Target, a tail fiber protein: MTKRIVLLNESSTTQLLNAVHYDIETSVNLISTVVLLDTGKVANDKAIAGILTDLEPGSSASITLNGKVFNILLTD

Starting antibody Fv: VH: QVQLQQWGAGLLKPSETLSLTCAVYGGSVRNAILSWIRQPPGKGLEWIGEILVGISPNYNPSLKSRVTMSVDTSKNQFSLKVSSVTAADTAVYFCARLEFRLSLTEVWGKGTTVTVSS VL: QSVLTQPPSASGTPGQRVSISCSGSSSNIGGYGVWWYQQLPGTAPKLLIFNDDYRPSGVPDRFSGSKSGTSASLAISGLRSEDEADYYCAAIDSSLNAQVFGTGTKVTVL

Co-folded model of the target and the binder:
Amino acid sequence: MTKRIVLLNESSTTQLLNAVHYDIETSVNLISTVVLLDTGKVANDKAIAGILTDLEPGSSASITLNGKVFNILLTD
Amino acid sequence: QVQLQQWGAGLLKPSETLSLTCAVYGGSVRNAILSWIRQPPGKGLEWIGEILVGISPNYNPSLKSRVTMSVDTSKNQFSLKVSSVTAADTAVYFCARLEFRLSLTEVWGKGTTVTVSS
Amino acid sequence: QSVLTQPPSASGTPGQRVSISCSGSSSNIGGYGVWWYQQLPGTAPKLLIFNDDYRPSGVPDRFSGSKSGTSASLAISGLRSEDEADYYCAAIDSSLNAQVFGTGTKVTVL
Repeated sequence: MTKRIVLLNESSTTQLLNAVHYDIETSVNLISTVVLLDTGKVANDKAIAGILTDLEPGSSASITLNGKVFNILLTD
Repeated sequence: QVQLQQWGAGLLKPSETLSLTCAVYGGSVRNAILSWIRQPPGKGLEWIGEILVGISPNYNPSLKSRVTMSVDTSKNQFSLKVSSVTAADTAVYFCARLEFRLSLTEVWGKGTTVTVSS
Repeated sequence: QSVLTQPPSASGTPGQRVSISCSGSSSNIGGYGVWWYQQLPGTAPKLLIFNDDYRPSGVPDRFSGSKSGTSASLAISGLRSEDEADYYCAAIDSSLNAQVFGTGTKVTVL
């Protein structure tokens, strides 16, 4: 089954990662890159991995990274 | 340990194109932010631009019309071109590589002195 | 005018604490991470601080960073002769869509 991760930045900027990735490490790479470019700060990779590990298909989670709120959605 | 080696022509005439190359040893050009920075004699640092493999480069707006950066993943190198140089482009040019996953490490090249003659 | 302004110089004697300010705005320091660099004479810059106040591995804990509003500061405690160098802050500026360096501060050890 192919899953997609969607990253939404609540600070009036939305970035959609329509990446078809089930691999946690690849997803952490993508999210950490976007966060670094959006905040000028290196993100906490362990926090990102923790959210992704617990995320159920079709659900979302909010995470605060570098003082900004991001929404992560795992598609069906 | 990651190390950068940089090279290019050090003496240019006005209107020529500056071309510099930076090779990465002990690491990859992938999954890292690759940057060029310059420093005119006796002056501060000026960011030229940055590139990440798979993402469009971002350039200093004051230089953007004359600057091109590129990455050659097969050679594990990245490059800077500055067209239409003048005396104002005389500086030491540094390449830099930021690894930002797992552990944060930033390494810089030793610099290439570029002089634009009259 | 420079986007990030630093004092041109600072000095101290061995063992003292020296602080270097970096003044910016809401478009840079106020919204983005601050990075600090040390440049020893005749060498390339070296990263000292990232994310406002974090030290990379290998940087002594006598170097510390802080941020308040639109200003940042680098502190060097226990000043040593090898700390004589130029120091630069850096941040993204959203108006320029670019990274900018501060004007630089020469630290002299008396």

The site is a largely helical stretch of the target from E25 to T39, followed by the G40–V42 loop and D45. VH covers most of the helical face, while VL mainly meets T39 and the loop. Antibody residues are labelled VH or VL, and unlabelled residues belong to the target. Numbering is sequential along each chain.

All structures here are modeled, so every effect on binding is a prediction, not a measurement. Each variant is compared with the working design, the best one so far.

## Variant 1

What does VH R101G with VL G33L do?

Result: The pair is predicted to destabilize the complex greatly. VH R101 in CDR-H3 made salt bridges with E25 and D45 and a hydrogen bond to N29, all beyond a glycine side chain. VL G33 in CDR-L1 bonded backbone to backbone with T39. No reliable pose emerges, and either mutation could be responsible.

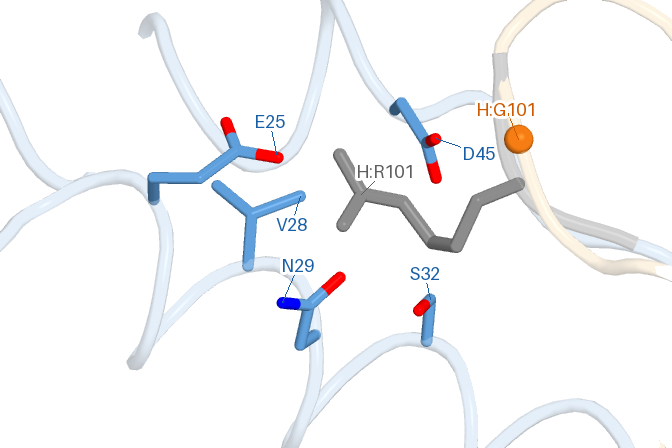
VH R101G on the earlier pose near E25, N29 and D45, with the old side chain gray, the new orange and target residues blue. Dashes in these pictures mark polar contacts in a single prediction; only those that persist from model to model count as bonds in the text.

## Variant 2

How does VH I55L/R101G with VL G31D fare?

Result: This is expected to be a much weaker binder. Its placement is uncertain, but VH I55 only grazed T33, and VL G31 only grazed T39 and K68. The lost arginine is therefore the likeliest cause.

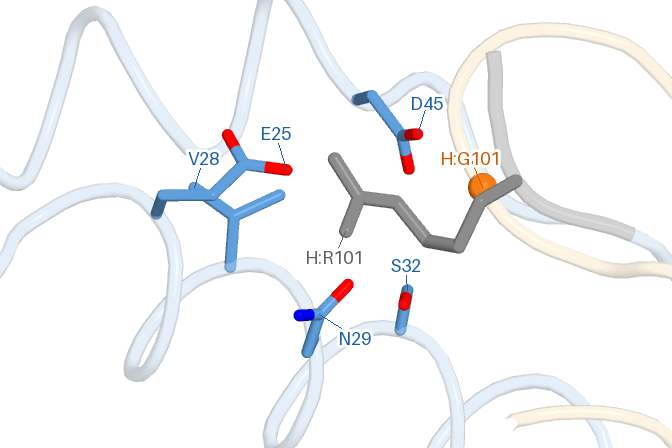
VH R101G overlaid on the earlier pose beside E25, N29 and D45.

## Variant 3

What follows from VL G31R/G33S?

Result: The change is computed to be highly unfavorable, with no dependable pose. Serine may disturb the close backbone approach of VL G33 to T39, while arginine brings positive charge near K41 and K68. These effects cannot be separated here.

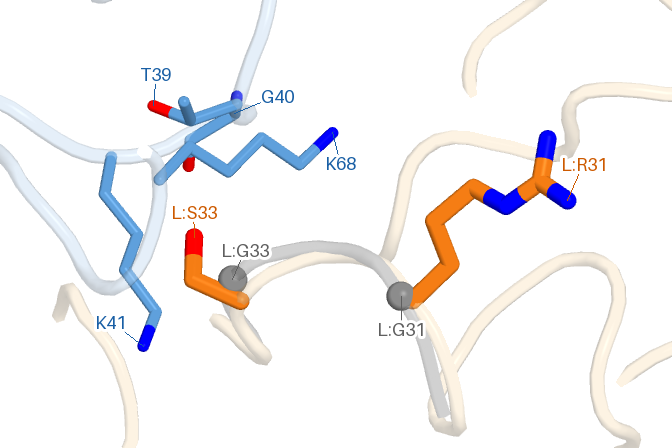
VL G31R/G33S on the earlier pose, with T39, G40, K41 and K68.

## Variant 4

What about VH R101S with VL Y32F?

Result: Expect sharply reduced affinity, with the binding pose unresolved. Phenylalanine keeps the ring that VL Y32 rested against T39, whereas serine cannot replace the salt bridges to E25 and D45. The VH mutation seems the more damaging.

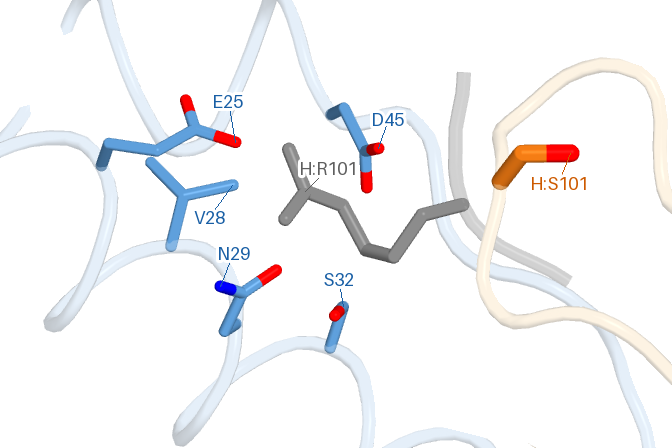
VH R101S superimposed on the earlier pose near E25, N29 and D45.

## Variant 5

How does the complex respond to VH F100H/L104N with VL F50G?

Result: It is predicted to be strongly destabilized. VH F100 lay against S32, T33 and L36, while VH L104 and framework residue VL F50 both met V42. No convincing pose remains, plausibly because polar or absent side chains cover these surfaces poorly.

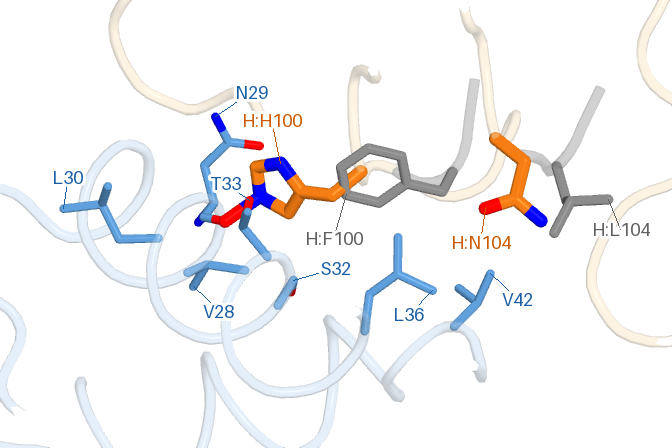
VH F100H/L104N with S32, T33, L36 and V42.

## Variant 6

What does VH F100V do alone?

Result: It is predicted to stabilize the complex and enters the working design. Valine keeps S32 and T33 but gives up L36. Nearby, VH I33 gains T33, and VH E50 and VH L52 gain L37, although VH R101 loses its D45 salt bridge. The smaller hydrophobic side chain may let its neighbors settle against the helix.

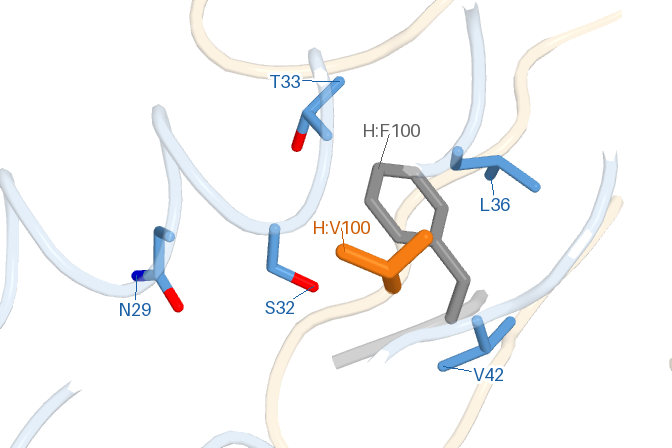
VH F100V beside S32, T33 and L36.

## Variant 7

What happens with VH R101G by itself?

Result: The mutation is computed to be unfavorable. The E25 salt bridge and side-chain packing on N29 disappear, as do hydrogen bonds from VL to T39 and G40. VH E99 now bonds to N29 and VH L102 reaches E25 and V28, apparently without making up the loss.

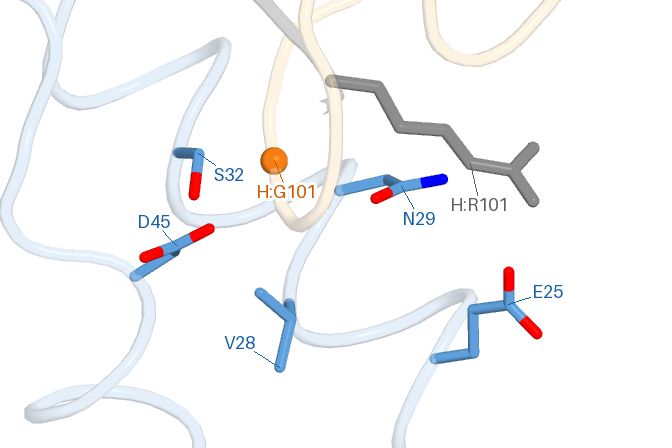
VH R101G facing E25, V28, N29 and D45.

## Variant 8

How does VH L52R with VL G33Q/I92T compare?

Result: It is expected to be a far weaker binder, and it cannot be placed reliably. Arginine puts a charge where VH L52 in CDR-H2 covered T33 and L37, and glutamine may crowd the VL G33 backbone bond to T39. VL I92 made only glancing contact. No single mutation can be blamed.

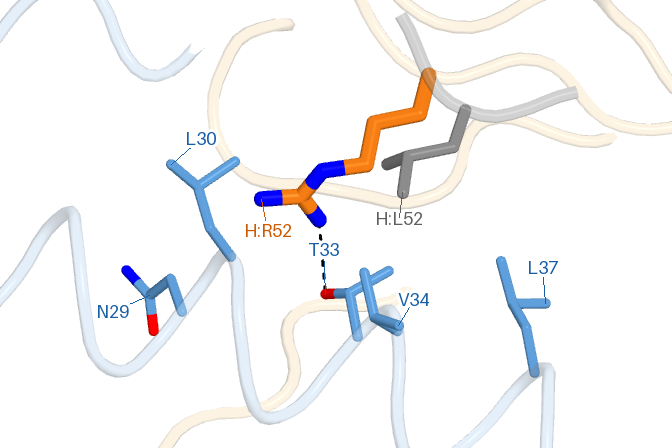
VH L52R near T33, V34 and L37.

## Variant 9

What is the effect of VL N51T?

Result: This one mutation is predicted to destabilize the complex severely. The CDR-L2 asparagine sat against K41 and V42 and hydrogen-bonded to the V42 backbone. Threonine is polar too, but its shorter, branched shape probably cannot reproduce that bond. There is no trustworthy pose to check.

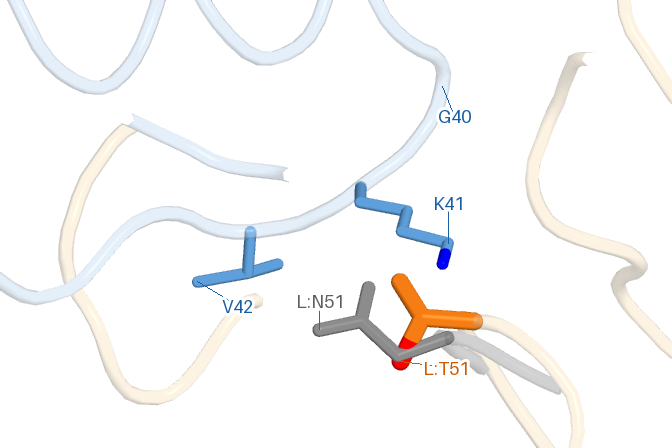
VL N51T on the earlier pose beside G40, K41 and V42.

## Variant 10

What comes of VH E99R/R101G?

Result: The pair is expected to enhance affinity, and both mutations are carried forward. VH E99 had no consistent contact, but VH R99 takes over the E25 salt bridge and N29 packing. The backbones of VH N31 and VH V100 also bond to N29, and VL G33 trades its T39 backbone bond for one with G40. Since VH R101G alone was computed to be unfavorable, the relocated arginine appears to make the difference.

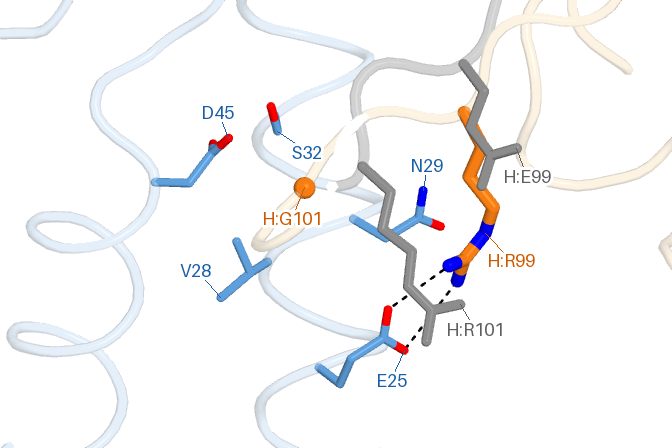
VH E99R/R101G with E25, N29 and D45.

## Variant 11

Where does VH R99E/G101L with VL N51D lead?

Result: The combination is computed to be very unfavorable. VL D51 keeps the V42 bond and adds a K41 salt bridge, and VH L101 touches N29. However, the E25 salt bridge goes, the pose shifts, and backbone bonds to N29 are lost. These losses seem to outweigh the new charge pair.

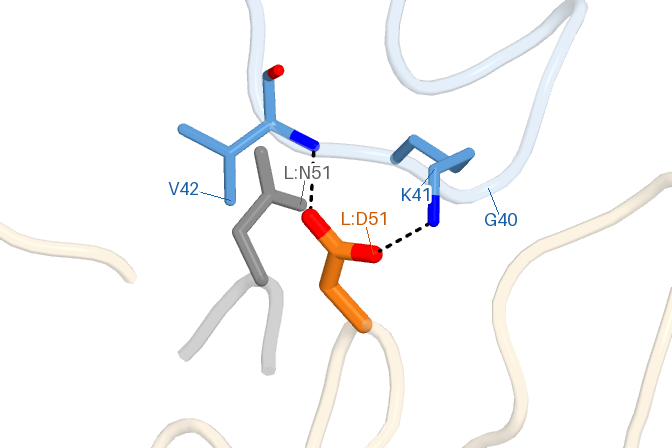
VL N51D next to G40, K41 and V42.

## Variant 12

And VH R99E/V100I?

Result: A large reduction in affinity is expected, and no clear pose forms. Glutamate puts a negative charge where arginine paired with E25. Isoleucine might also crowd S32 and T33, but its own effect is not isolated.

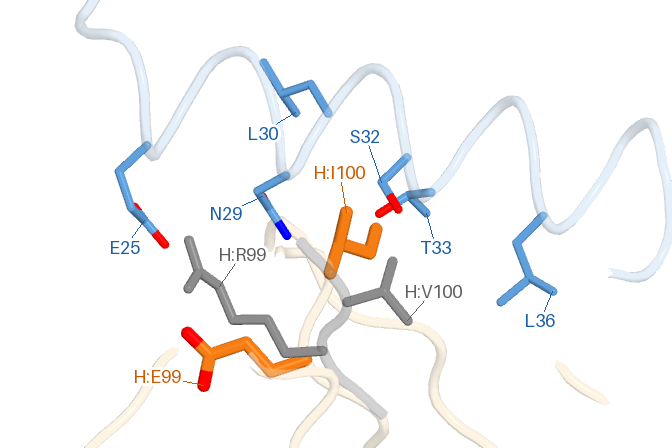
VH R99E/V100I on the earlier pose near E25, N29, S32 and T33.

## Variant 13

What does VH G101N change?

Result: It is predicted to destabilize the complex. Like glycine, asparagine only brushes the target, but VH N31 loses its N29 bond, VH R99 its N29 packing, and VH L102 its V28 contact. Despite gains at L36 and L37, the added side chain seems to unsettle CDR-H3.

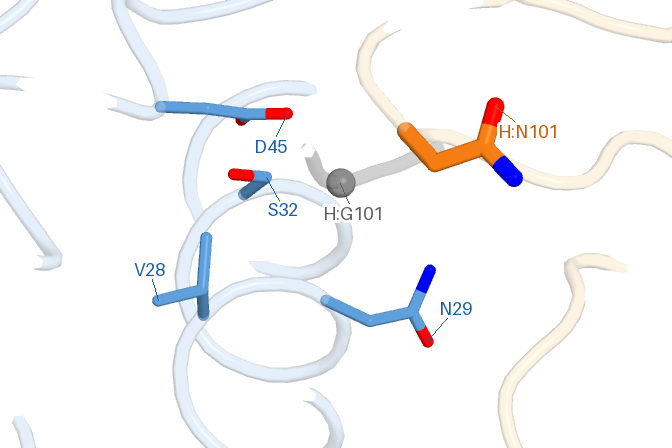
VH G101N near V28, N29, S32 and D45.

## Variant 14

How does VH L102D with VL Y54E/Q99R perform?

Result: A weaker binder is expected. VH L102 lay against V28 and D45, whereas aspartate sits near the like-charged E25. The pose moves and N29 contacts are lost. Neither VL position holds a steady contact before or after, so repulsion from E25 is a reasonable suspect.

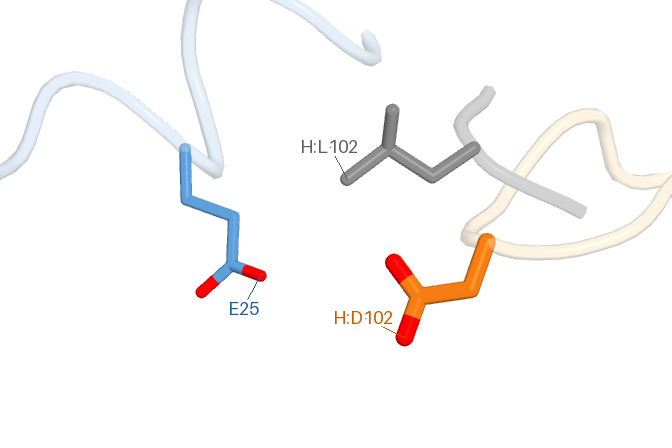
VH L102D beside E25, with the earlier binder laid onto the new pose.

## Variant 15

What about VH I55L on its own?

Result: The swap is computed to be unfavorable. This CDR-H2 isoleucine had no persistent contact, and leucine merely skims L37. The contacts do not explain the outcome.

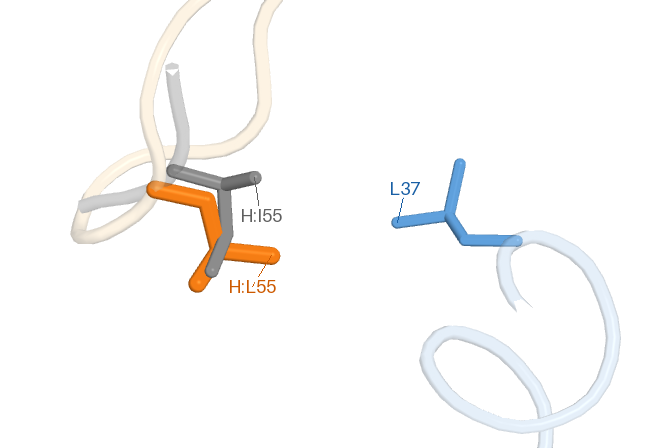
VH I55L near L37.

## Variant 16

What happens with VL G33Y/N51F/I92Q?

Result: Together they are predicted to destabilize the complex greatly, leaving no credible pose. VL G33 bonded to the G40 backbone, VL N51 bonded to the V42 backbone, and VL I92 in CDR-L3 rested on G40. Aromatic rings probably crowd this close fit, and phenylalanine cannot supply the side-chain hydrogen bond.

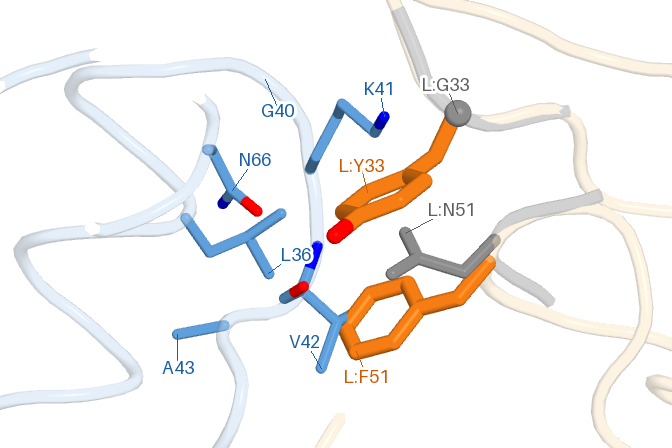
VL G33Y/N51F on the earlier pose around G40, K41 and V42.

## Variant 17

How does VH R99Q with VL F50E turn out?

Result: The pair is expected to reduce affinity substantially, and its pose is uncertain. Neutral glutamine cannot form the E25 salt bridge, and glutamate is a poor substitute for a ring against hydrophobic V42. Either loss could matter.

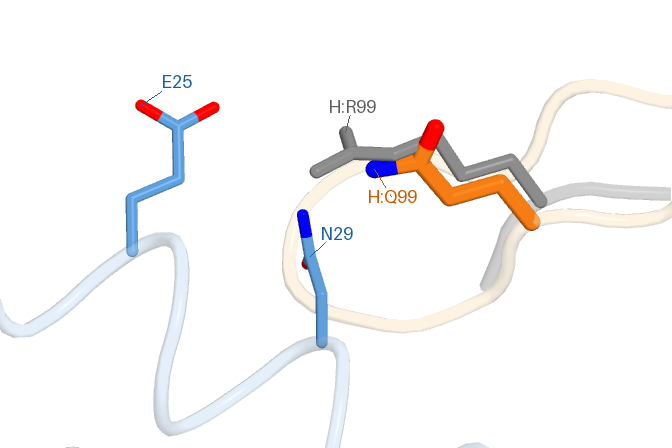
VH R99Q with E25 and N29.

## Variant 18

What does VH S103G with VL G31D/Y54E do?

Result: The set is computed to be favorable and joins the working design. Direct contacts explain little: VH G103 grazes D45, VL D31 grazes K41 as glycine did, and VL E54 has no steady partner. Elsewhere, VH V100 gains L36 as VH I33 loses it, the VH G101 backbone bonds to N29, and VH L102 trades packing on D45 for E25. Glycine may help CDR-H3 adjust, and aspartate may complement K41, but no mutation earns the credit alone.

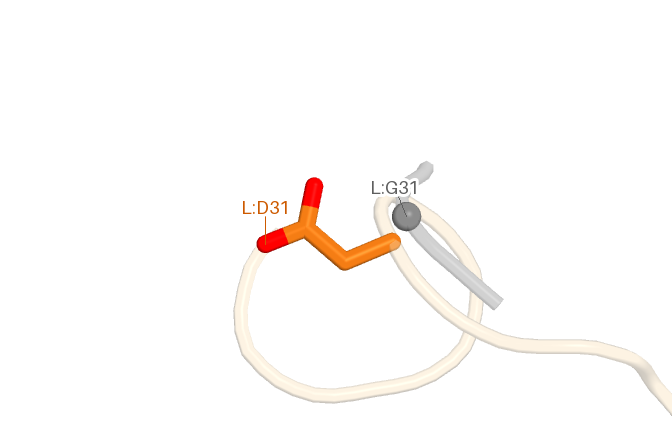
VL G31D, with no target residue close enough to be drawn.

## The best design and its lessons

The best design carries VH E99R/F100V/R101G/S103G and VL G31D/Y54E. It has a confidently modeled interface and is expected to be a much stronger binder than the start.

Final sequence: VH: QVQLQQWGAGLLKPSETLSLTCAVYGGSVRNAILSWIRQPPGKGLEWIGEILVGISPNYNPSLKSRVTMSVDTSKNQFSLKVSSVTAADTAVYFCARLRVGLGLTEVWGKGTTVTVSS VL: QSVLTQPPSASGTPGQRVSISCSGSSSNIGDYGVWWYQQLPGTAPKLLIFNDDERPSGVPDRFSGSKSGTSASLAISGLRSEDEADYYCAAIDSSLNAQVFGTGTKVTVL

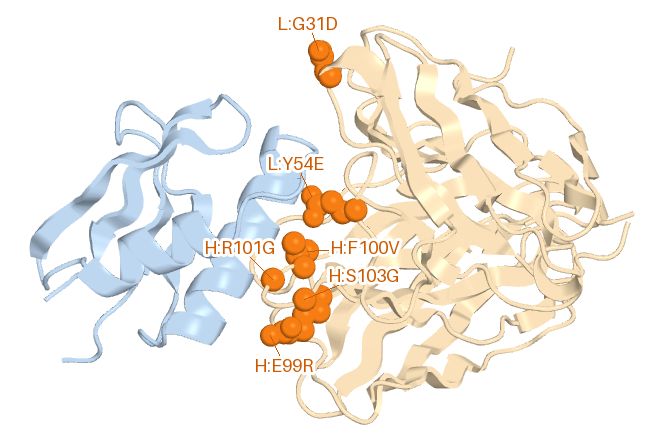
The final complex, with the target pale blue, the binder pale orange and side chains that differ from the start as orange spheres.

Along the target helix, the predictions favor aliphatic side chains: VH I33 and VH L52 against T33 and L37, VH V100 rather than phenylalanine against S32, T33 and L36, and VH L102 against E25 and V28. They also favor VH R99 paired with VH G101, while the backbones of VH N31 and VH G101 bond to N29. Every variant without an arginine at VH 99 or 101 is computed to be unfavorable, although the final model shows VH R99 packing on N29 without a clear E25 salt bridge.

At the target loop, the predictions favor surrounding V42 with hydrophobic VH L104, VL W35 and VL F50. VL N51 bonds to the V42 backbone, VL G33 bonds to the G40 backbone, and VL Y32 covers T39 and G40.

Single mutations argue against threonine at VL 51, asparagine at VH 101 and leucine at VH 55. With less certainty, the combined mutations argue against any side chain at VL 33, acidic residues facing E25, and polar replacements for the hydrophobic residues around L37 and V42.